The target is a bacterial Pleckstrin homology domain-containing protein from Deinococcus.

Target sequence: MITLTFGPNTLILDVMGLDRLWSLKSHLELPLSHIQQVRVEEQAAIPWKEGLRAPGTHLPGVLAAGTFYTHGRKVFADIREGQPALVLELHHESYDQLIFQTDDLQADLLRIREALPS

Starting minibinder sequence: QRATLEDVSEAFDAHVREEYADDPDLYREFARAARRAHRRARREGFSALEYVDLLDEVHVRTEREFEAAQ

Folding the sequences together gives this model.
């Protein structure tokens, strides 16, 4: 589970609870201007063959947490697979995409959209 | 290709072993608590996802109780 904090020009993602251990990451911080798009993926998953050789955990059909290389892209995930997740498409970052879940996904979707430039 | 309770337990143990490599007493407490949680999950028919949630509670509780005993 991720908790979002909005700064003046930044988004902070805090990894909660045991997910810090599953993902081997406690937080991420990025400029709001580096977010190109936010959307919902209704059935979030990391493809089995492409989620290898990176720090974290992949339990197929259950949990994907950590860094993944998929379709030539670097992805950070913290998801329970098969459930709705937020997806951030990034540029000017080391990650191309962040995919994660929050306590109130619809509220956070709207908060991010309102914070995006134009 | 869906992960099993055993797959979840193996992943948890691997992470806890690495995270607490410098605290073997705390690692042993986590290993003990995880074994109890696995037996409960099997007995009560937990899904792998429900077992992940149980391990989150086990991790918080075990760390808290170990710290309080120091």
């Amino acid at each position: 589970m991720i908790t979002l904090t909005f700064g003046p020009n930044t988004l902070i993602l805090d990894v909660m609870g045991l997910d810090r251990l599953w993902s081997l990451k406690s937080h991420l911080e990025l400029p709001l201007s580096h977010i190109q798009q936010v959307r919902v993926e209704e059935q979030a998953a990391i493809p089995w063959k492409e989620g290898l050789r990176a720090p974290g955990t992949h339990l197929p059909g259950v949990l994907a947490a950590g860094t993944f290389y998929t379709h030539g892209r670097k992805v950070f995930a913290d998801i329970r697979e098969g459930q709705p997740a937020l997806v951030l498409e990034l540029h000017h970052e080391s990650y191309d995409q962040l995919i994660f879940q929050t306590d109130d996904l619809q509220a956070d979707l709207l908060r991010i959209r309102e914070a995006l430039p134009s | 290709q869906r992960a099993t309770l055993e797959d979840v337990s193996e992943a948890f143990d691997a992470h806890v072993r690495e995270e607490y490599a410098d605290d073997p007493d705390l690692y042993r407490e986590f290993a003990r608590a995880a074994r109890r949680a696995h037996r409960r999950a099997r007995r009560e028919g937990f899904s792998a996802l429900e077992y992940v949630d149980l391990l989150d509670e086990v991790h918080v509780r075990t760390e808290r109780e170990f710290e309080a005993a120091q």

However plausible they seem, the structures and binding effects described here are only computed predictions, not measurements.

## Candidate 1

The p.Leu49Arg variant showed much poorer predicted binding than the starting design. Leu49, in the binder's third helix, had rested against target Arg80. The arginine instead hydrogen-bonded to the backbone of target Gly61 and Glu81, and binder Asp56 gained a salt bridge with Arg80. However, binder His15 and Asp56 lost their hydrogen bonds to the backbone of target Leu21 and Leu18, respectively. The new polar contacts apparently did not make up for those losses, and the swap was dropped.

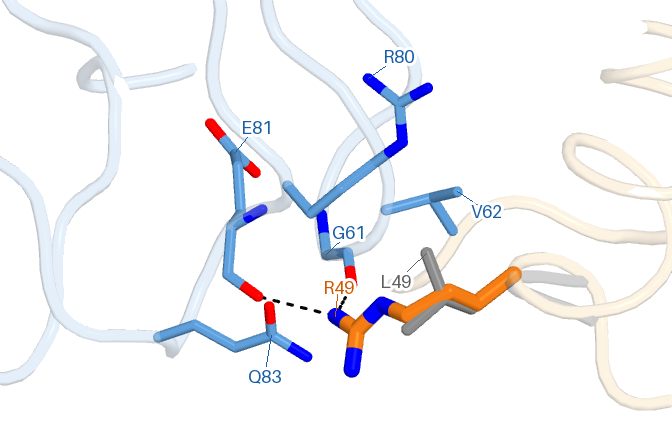
Close-up of p.Leu49Arg near target Gly61, Arg80 and Glu81, with the old side chain in gray, the new one in orange and target residues in blue. The close-ups each come from a single predicted structure, whose polar contacts are dashed; the text counts only contacts that most of the models share.

## Candidate 2

The binder was given the swap p.Leu55Lys, and predicted binding declined steeply. Leu55, also in the third helix, had only grazed target Leu18. With lysine there, the binder could not be placed reliably on the target. So marginal a contact hardly explains the result, although the leucine may have supported the binder's own fold.

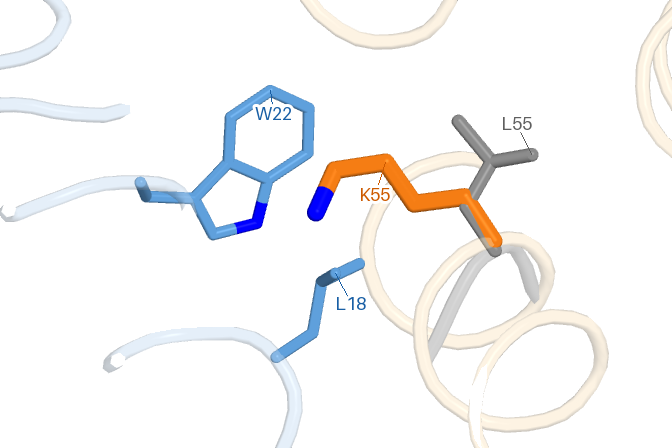
Close-up of p.Leu55Lys with target Leu18 and Trp22, the variant laid onto the earlier design's pose.

## Candidate 3

With p.Leu55Asp in place, modelled binding was far weaker than for the running best, still the starting design. Again no dependable binding arrangement emerged. Since both charges fared badly, the sign of the charge was probably not the issue. Either may have been costly in place of a leucine beside the nonpolar target Leu18, and aspartate also tends to destabilize helices.

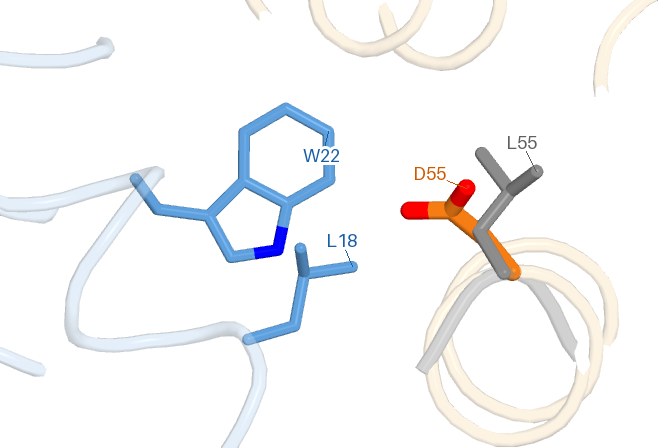
Close-up of p.Leu55Asp with target Leu18 and Trp22, the variant overlaid on the earlier design's pose.

## Candidate 4

The swap p.His59Ile was predicted to impair binding severely. His59, further along the binder's third helix, had lain against target Leu18, and isoleucine did the same. Binder Ala3 gained contact with target Pro60, but binder His15 lost its hydrogen bond to the backbone of target Leu21. These small changes do not readily account for so large a decline. A more hydrophobic side chain was evidently not enough, even beside a leucine, and His59 stayed.

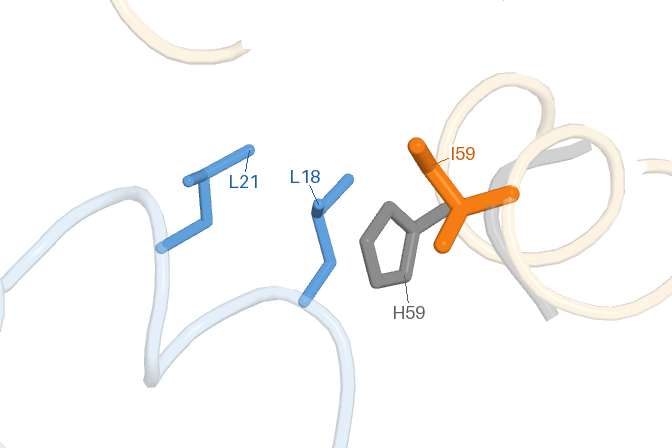
Close-up of p.His59Ile with target Leu18 and Leu21.

## Candidate 5

The binder carrying p.Val52Ile outperformed the running best in predicted binding. Val52, in the third helix, had only just reached target Trp22, Val62 and Arg80. Isoleucine made substantial contact with Trp22, on the target's helix, and with Leu63, on a strand. Its extra carbon probably filled spare room between these nonpolar side chains while preserving valine's branched shape. The swap was carried forward, and this candidate became the running best.

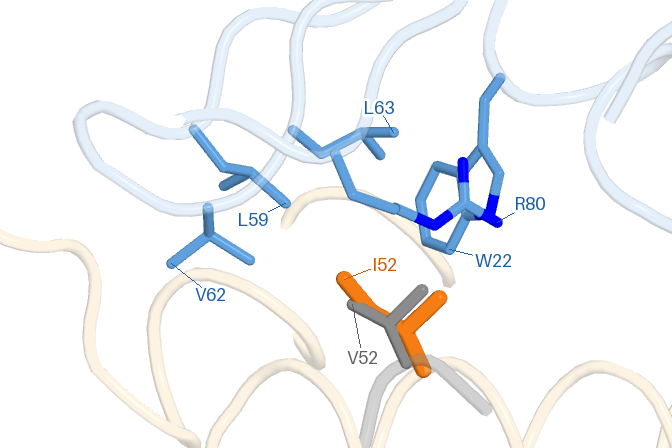
Close-up of p.Val52Ile among target Trp22, Leu59, Val62, Leu63 and Arg80.

## Candidate 6

The p.Phe12Val variant showed far poorer computed binding. Phe12, in the binder's first helix, had spanned target Leu18, Leu21 and Trp22, whereas valine reached only Trp22. Binder Ile52 also lost contact with Trp22, and binder Asp56 no longer nestled against Leu18. New contacts from binder Val16 to target Leu21 and from binder His59 to target Gly17 did not compensate. Valine was probably too short to fill this space and support the neighboring contacts.

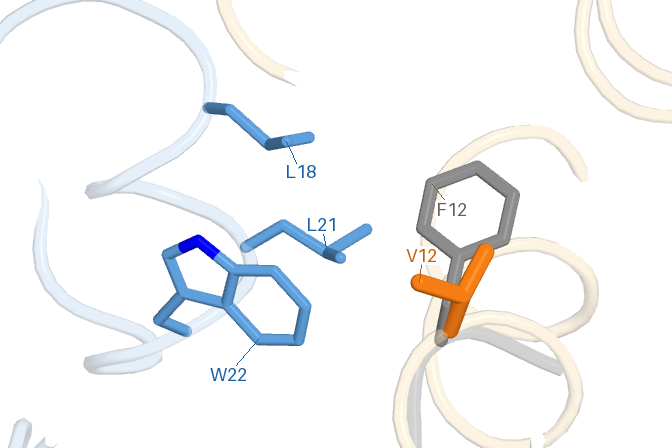
Close-up of p.Phe12Val with target Leu18, Leu21 and Trp22.

## Candidate 7

The next swap was p.His15Tyr, and the predicted outcome was a large decline in binding. His15, in the binder's first helix, had fitted against target Leu21, Trp22, Leu24 and Gly56 while hydrogen-bonding to Thr57. The tyrosine variant had no trustworthy modelled position on the target. Its larger, rigid ring may have been unable to fit among these residues and still present a polar group to Thr57.

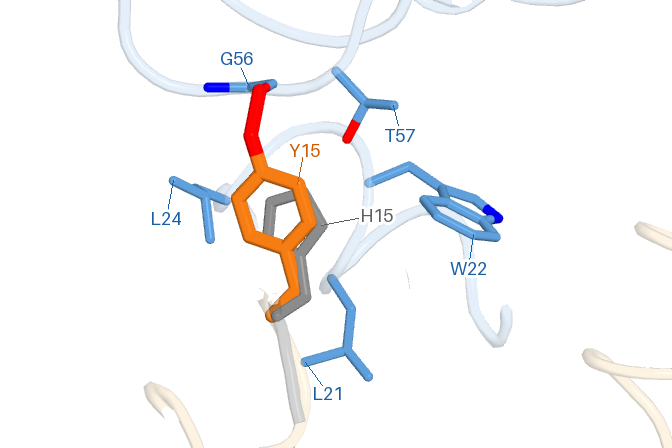
Close-up of p.His15Tyr with target Leu21, Trp22, Leu24, Gly56 and Thr57.

## Candidate 8

With p.Ala3Met in place, binding was expected to be much weaker than for the running best. Ala3, in the binder's N-terminal loop, had sat against target Leu59 and Val62 and formed a backbone-to-backbone hydrogen bond with Pro60. The methionine variant could not be positioned with confidence. That bond requires the two main chains to lie close together, and a long side chain may have held them apart despite suiting the nonpolar surroundings.

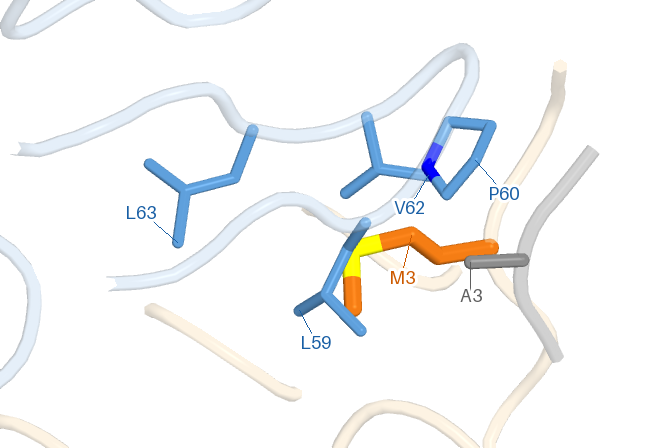
Close-up of p.Ala3Met with target Leu59, Pro60, Val62 and Leu63, the variant laid onto the earlier design's pose.

## Candidate 9

According to the prediction, p.Arg2Glu greatly impaired binding. Arg2, in the same binder loop, had hydrogen-bonded to the backbone of target Gly61 and leaned on Gly61 and Val62. With glutamate, how the binder sat on the target was left uncertain. Arginine can donate hydrogen bonds to backbone carbonyls, which the shorter, negatively charged glutamate cannot, so the swap may have removed an anchor for the loop.

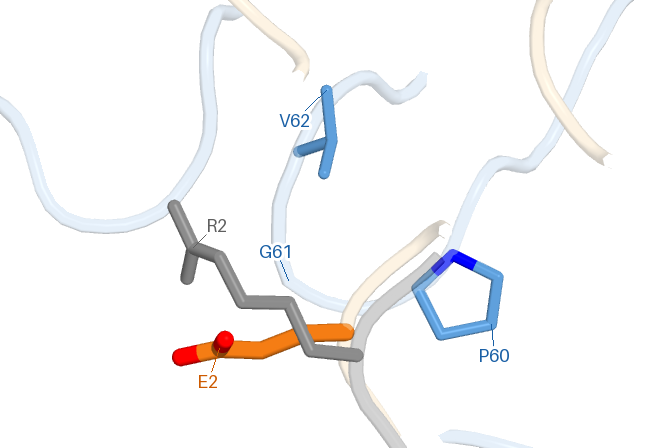
Close-up of p.Arg2Glu with target Pro60, Gly61 and Val62, the variant overlaid on the earlier design's pose.

## Candidate 10

The binder carrying p.Ile52Lys fell far short of the running best in modelled binding. Binder Ile52 had been in contact with target Trp22 and Leu63, and the lysine variant yielded no reliable complex. The likely cost was placing a positive charge in a largely hydrophobic space, with target Arg80 nearby. Isoleucine was retained.

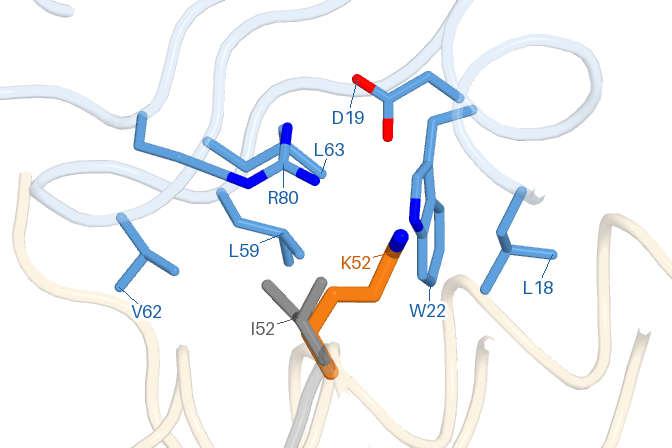
Close-up of p.Ile52Lys near target Trp22, Val62, Leu63 and Arg80, the variant laid onto the earlier design's pose.

## Candidate 11

The p.Phe12Trp variant showed much poorer predicted binding. Binder Phe12 had fitted against target Leu18, Leu21 and Trp22, but with tryptophan no convincing arrangement was found. The new side chain was still aromatic and largely nonpolar, so its bulk was the likelier problem. Together with the valine result, this suggested a space that tolerated only a limited range of sizes.

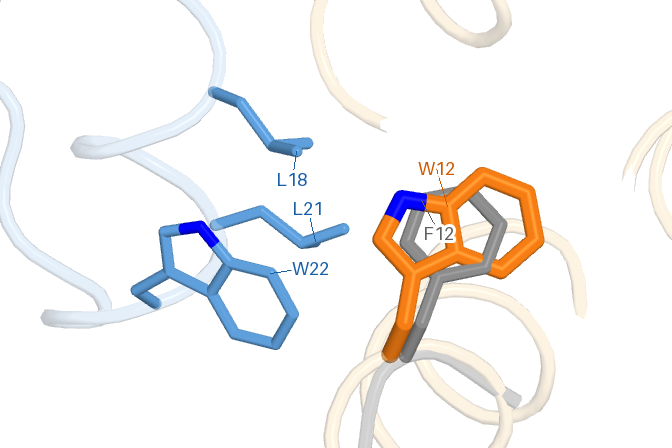
Close-up of p.Phe12Trp with target Leu18, Leu21 and Trp22, the variant overlaid on the earlier design's pose.

## Candidate 12

The binder received p.Phe12Leu, and computed binding was essentially unchanged. Like valine, leucine kept only the contact with target Trp22, giving up Leu18 and Leu21, and binder Ile52 again lost touch with Trp22. Those shared losses therefore could not by themselves explain valine's decline. Leucine left the contact between binder Asp56 and target Leu18 intact, and it is closer to phenylalanine in size and better suited to a helix than valine, any of which may have mattered. With no gain, Phe12 stayed.

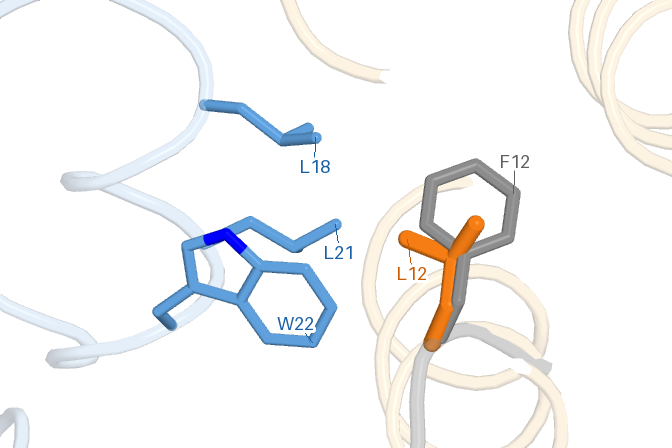
Close-up of p.Phe12Leu with target Leu18, Leu21 and Trp22.

## Candidate 13

With p.His15Arg in place, predicted binding was stronger than for the running best. The arginine preserved histidine's contacts with target Leu21, Trp22 and Leu24, along with the hydrogen bond to Thr57. It also hydrogen-bonded to the backbone of target Gly56, which histidine had merely lain against, and binder His59 gained contact with Leu21. Unlike tyrosine's rigid ring, a flexible chain could presumably follow the nonpolar surface and bring a polar tip to the strand. This candidate, carrying Ile52 and Arg15, became the running best.

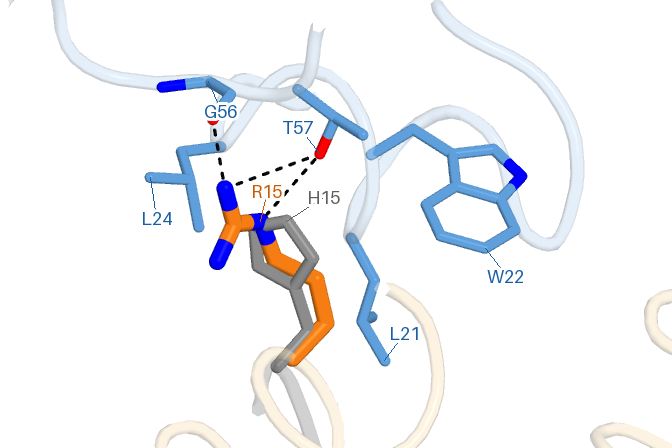
Close-up of p.His15Arg with target Leu21, Trp22, Leu24, Gly56 and Thr57.

## Candidate 14

The swap p.Glu19Pro was predicted to impair binding. Glu19, in the binder's first helix, had rested on target Leu21, which proline scarcely reached. Proline also lacks the backbone amide hydrogen that helps hold a helix together. Reduced cover for Leu21, local distortion or both could have caused the decline, and Glu19 was kept.

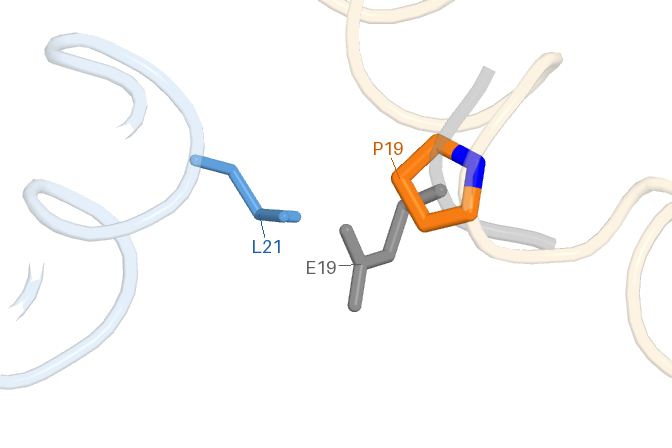
Close-up of p.Glu19Pro with target Leu21.

## Candidate 15

The binder carrying p.Val16Phe underperformed the running best by a wide margin in predicted binding. Val16, in the first helix, had only brushed target Leu21, and the phenylalanine variant could not be placed dependably. The light contact did not necessarily mean there was room to spare. Binder Arg15, Glu19 and His59 already surrounded Leu21, and an added ring may have crowded them or the binder's own core.

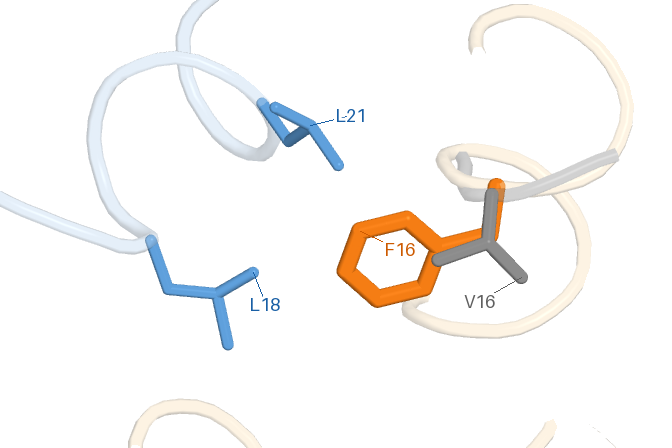
Close-up of p.Val16Phe with target Leu18 and Leu21, the variant laid onto the earlier design's pose.

## Candidate 16

The p.Ile52Arg variant showed far poorer modelled binding. In the running best, binder Ile52 lay against target Leu63, and with arginine the arrangement of the complex became uncertain. This echoed the lysine result. A long, positively charged side chain probably did not suit this nonpolar spot near target Arg80, where a compact hydrophobic one had fitted.

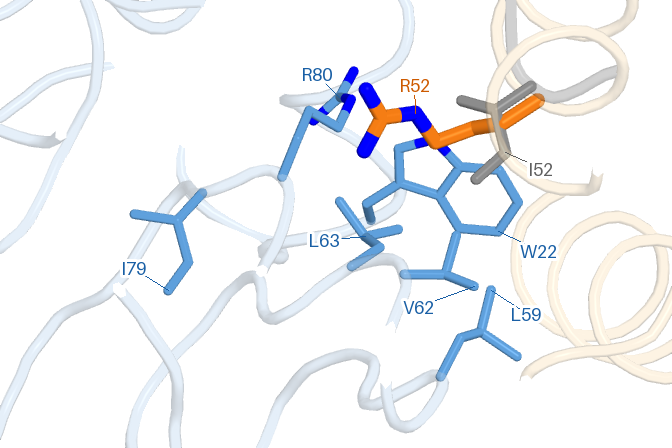
Close-up of p.Ile52Arg near target Trp22, Val62, Leu63 and Arg80, the variant overlaid on the earlier design's pose.

## Candidate 17

The swap p.Arg15Leu was made, and predicted binding declined. Leucine at binder position 15 still touched target Leu21 and Trp22, but it lost the contact with Leu24 and the hydrogen bonds to Thr57 and the Gly56 backbone. Nonpolar contact alone seemed enough to hold the binder in position, but not to match arginine's reach and polar tip. Arg15 was retained.

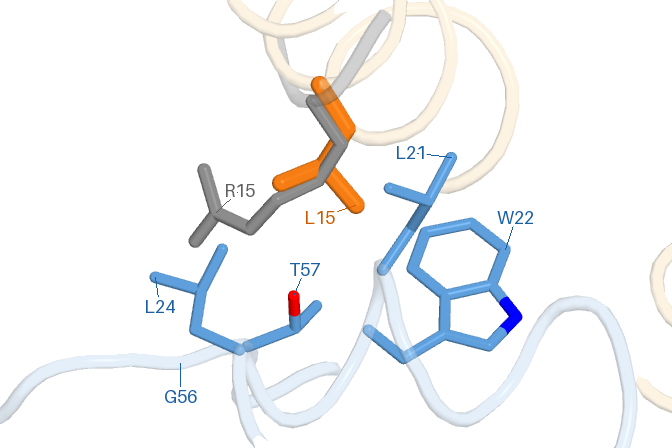
Close-up of p.Arg15Leu with target Leu21, Trp22, Leu24, Gly56 and Thr57.

## Candidate 18

With p.Ala11Gly in place, computed binding was much weaker than for the running best. The methyl group of Ala11, in the binder's first helix, had been tucked against target Trp22 and Leu59. Without it, no reliable binding position emerged. Glycine probably left a gap between these hydrophobic residues and may also have loosened the helix that carried Phe12 and Arg15.

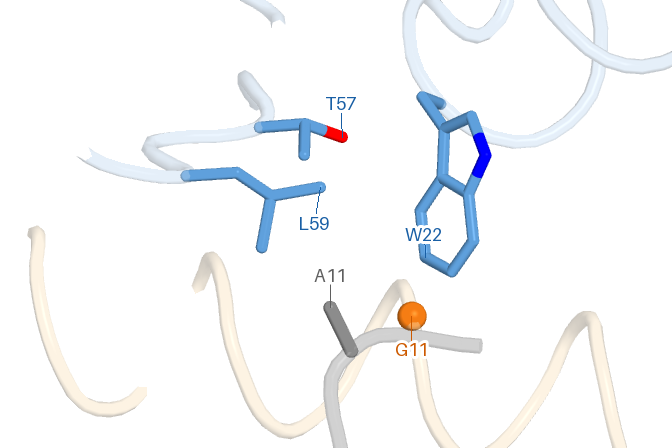
Close-up of p.Ala11Gly with target Trp22, Thr57 and Leu59, the variant laid onto the earlier design's pose.

## Candidate 19

The swap p.Leu55Phe was predicted to impair binding greatly. Binder Leu55 had only skimmed target Leu18, and phenylalanine made little more than glancing contact with Leu18 and Trp22. The binder shifted on the target, so that its Asp56 lost the hydrogen bond to the Leu18 backbone and its His59 lost contact with target Leu21. Since lysine, aspartate and now a hydrophobic ring had all fared badly, leucine's shape probably mattered as well as its nonpolar character.

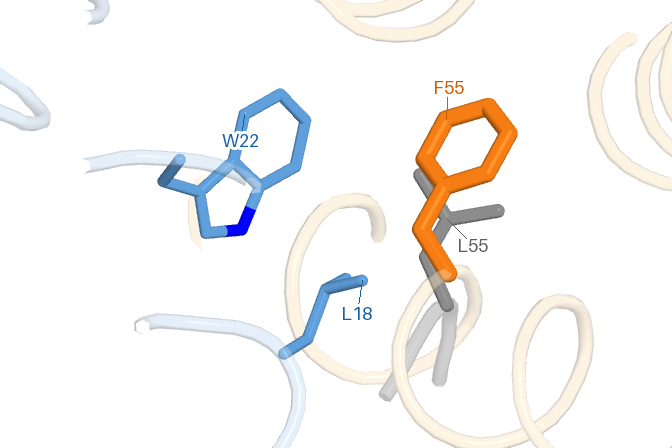
Close-up of p.Leu55Phe with target Leu18 and Trp22.

## Final design

The best design overall was candidate 13, which carried p.Val52Ile and p.His15Arg. It was predicted to bind better than the starting design, and its interface was modelled with confidence.

Final sequence: QRATLEDVSEAFDARVREEYADDPDLYREFARAARRAHRRARREGFSALEYIDLLDEVHVRTEREFEAAQ

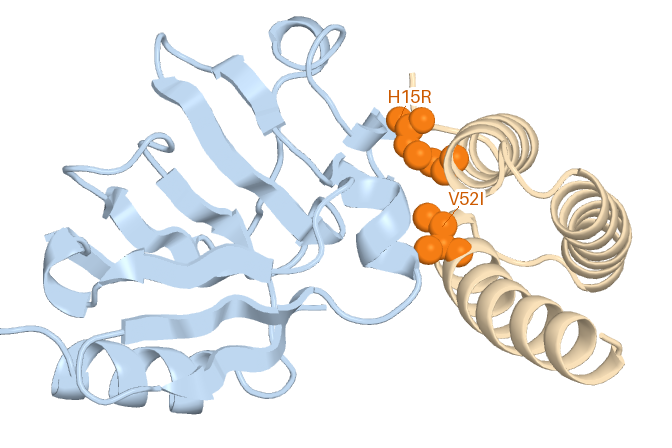
The whole final complex, with the target in pale blue, the binder in pale orange and the side chains that differ from the start as orange spheres.

## What the predictions favored

The predictions favored close nonpolar cover of target Leu18, Leu21, Trp22, Leu59, Val62 and Leu63, supported by hydrogen bonds to the target's backbone. In the binder's first helix, Val8 and Ala11 met Leu59, and Ala11 also met Trp22. Position 12 called for phenylalanine or leucine, with valine apparently too small and tryptophan too large. Position 15 did best with arginine, which combined nonpolar contact with hydrogen bonds to target Gly56 and Thr57, while Glu19 helped cover Leu21.

In the binder's third helix, the predictions preferred isoleucine at position 52, against target Leu63, and leucine at positions 49 and 55. Ala48 touched target Val62, Asp56 hydrogen-bonded to the Leu18 backbone, and His59 covered Leu18 and Leu21. In the N-terminal loop, hydrogen-bonding Arg2 and small Ala3 were favored beside target Pro60 and Gly61.

The predictions argued against charged side chains at binder positions 49, 52 and 55, glutamate at 2, isoleucine at 59, and glycine at 11 or proline at 19 in the first helix. They also disfavored methionine at 3 and larger aromatic side chains at 12, 15, 16 and 55, even where the existing residue made little contact with the target.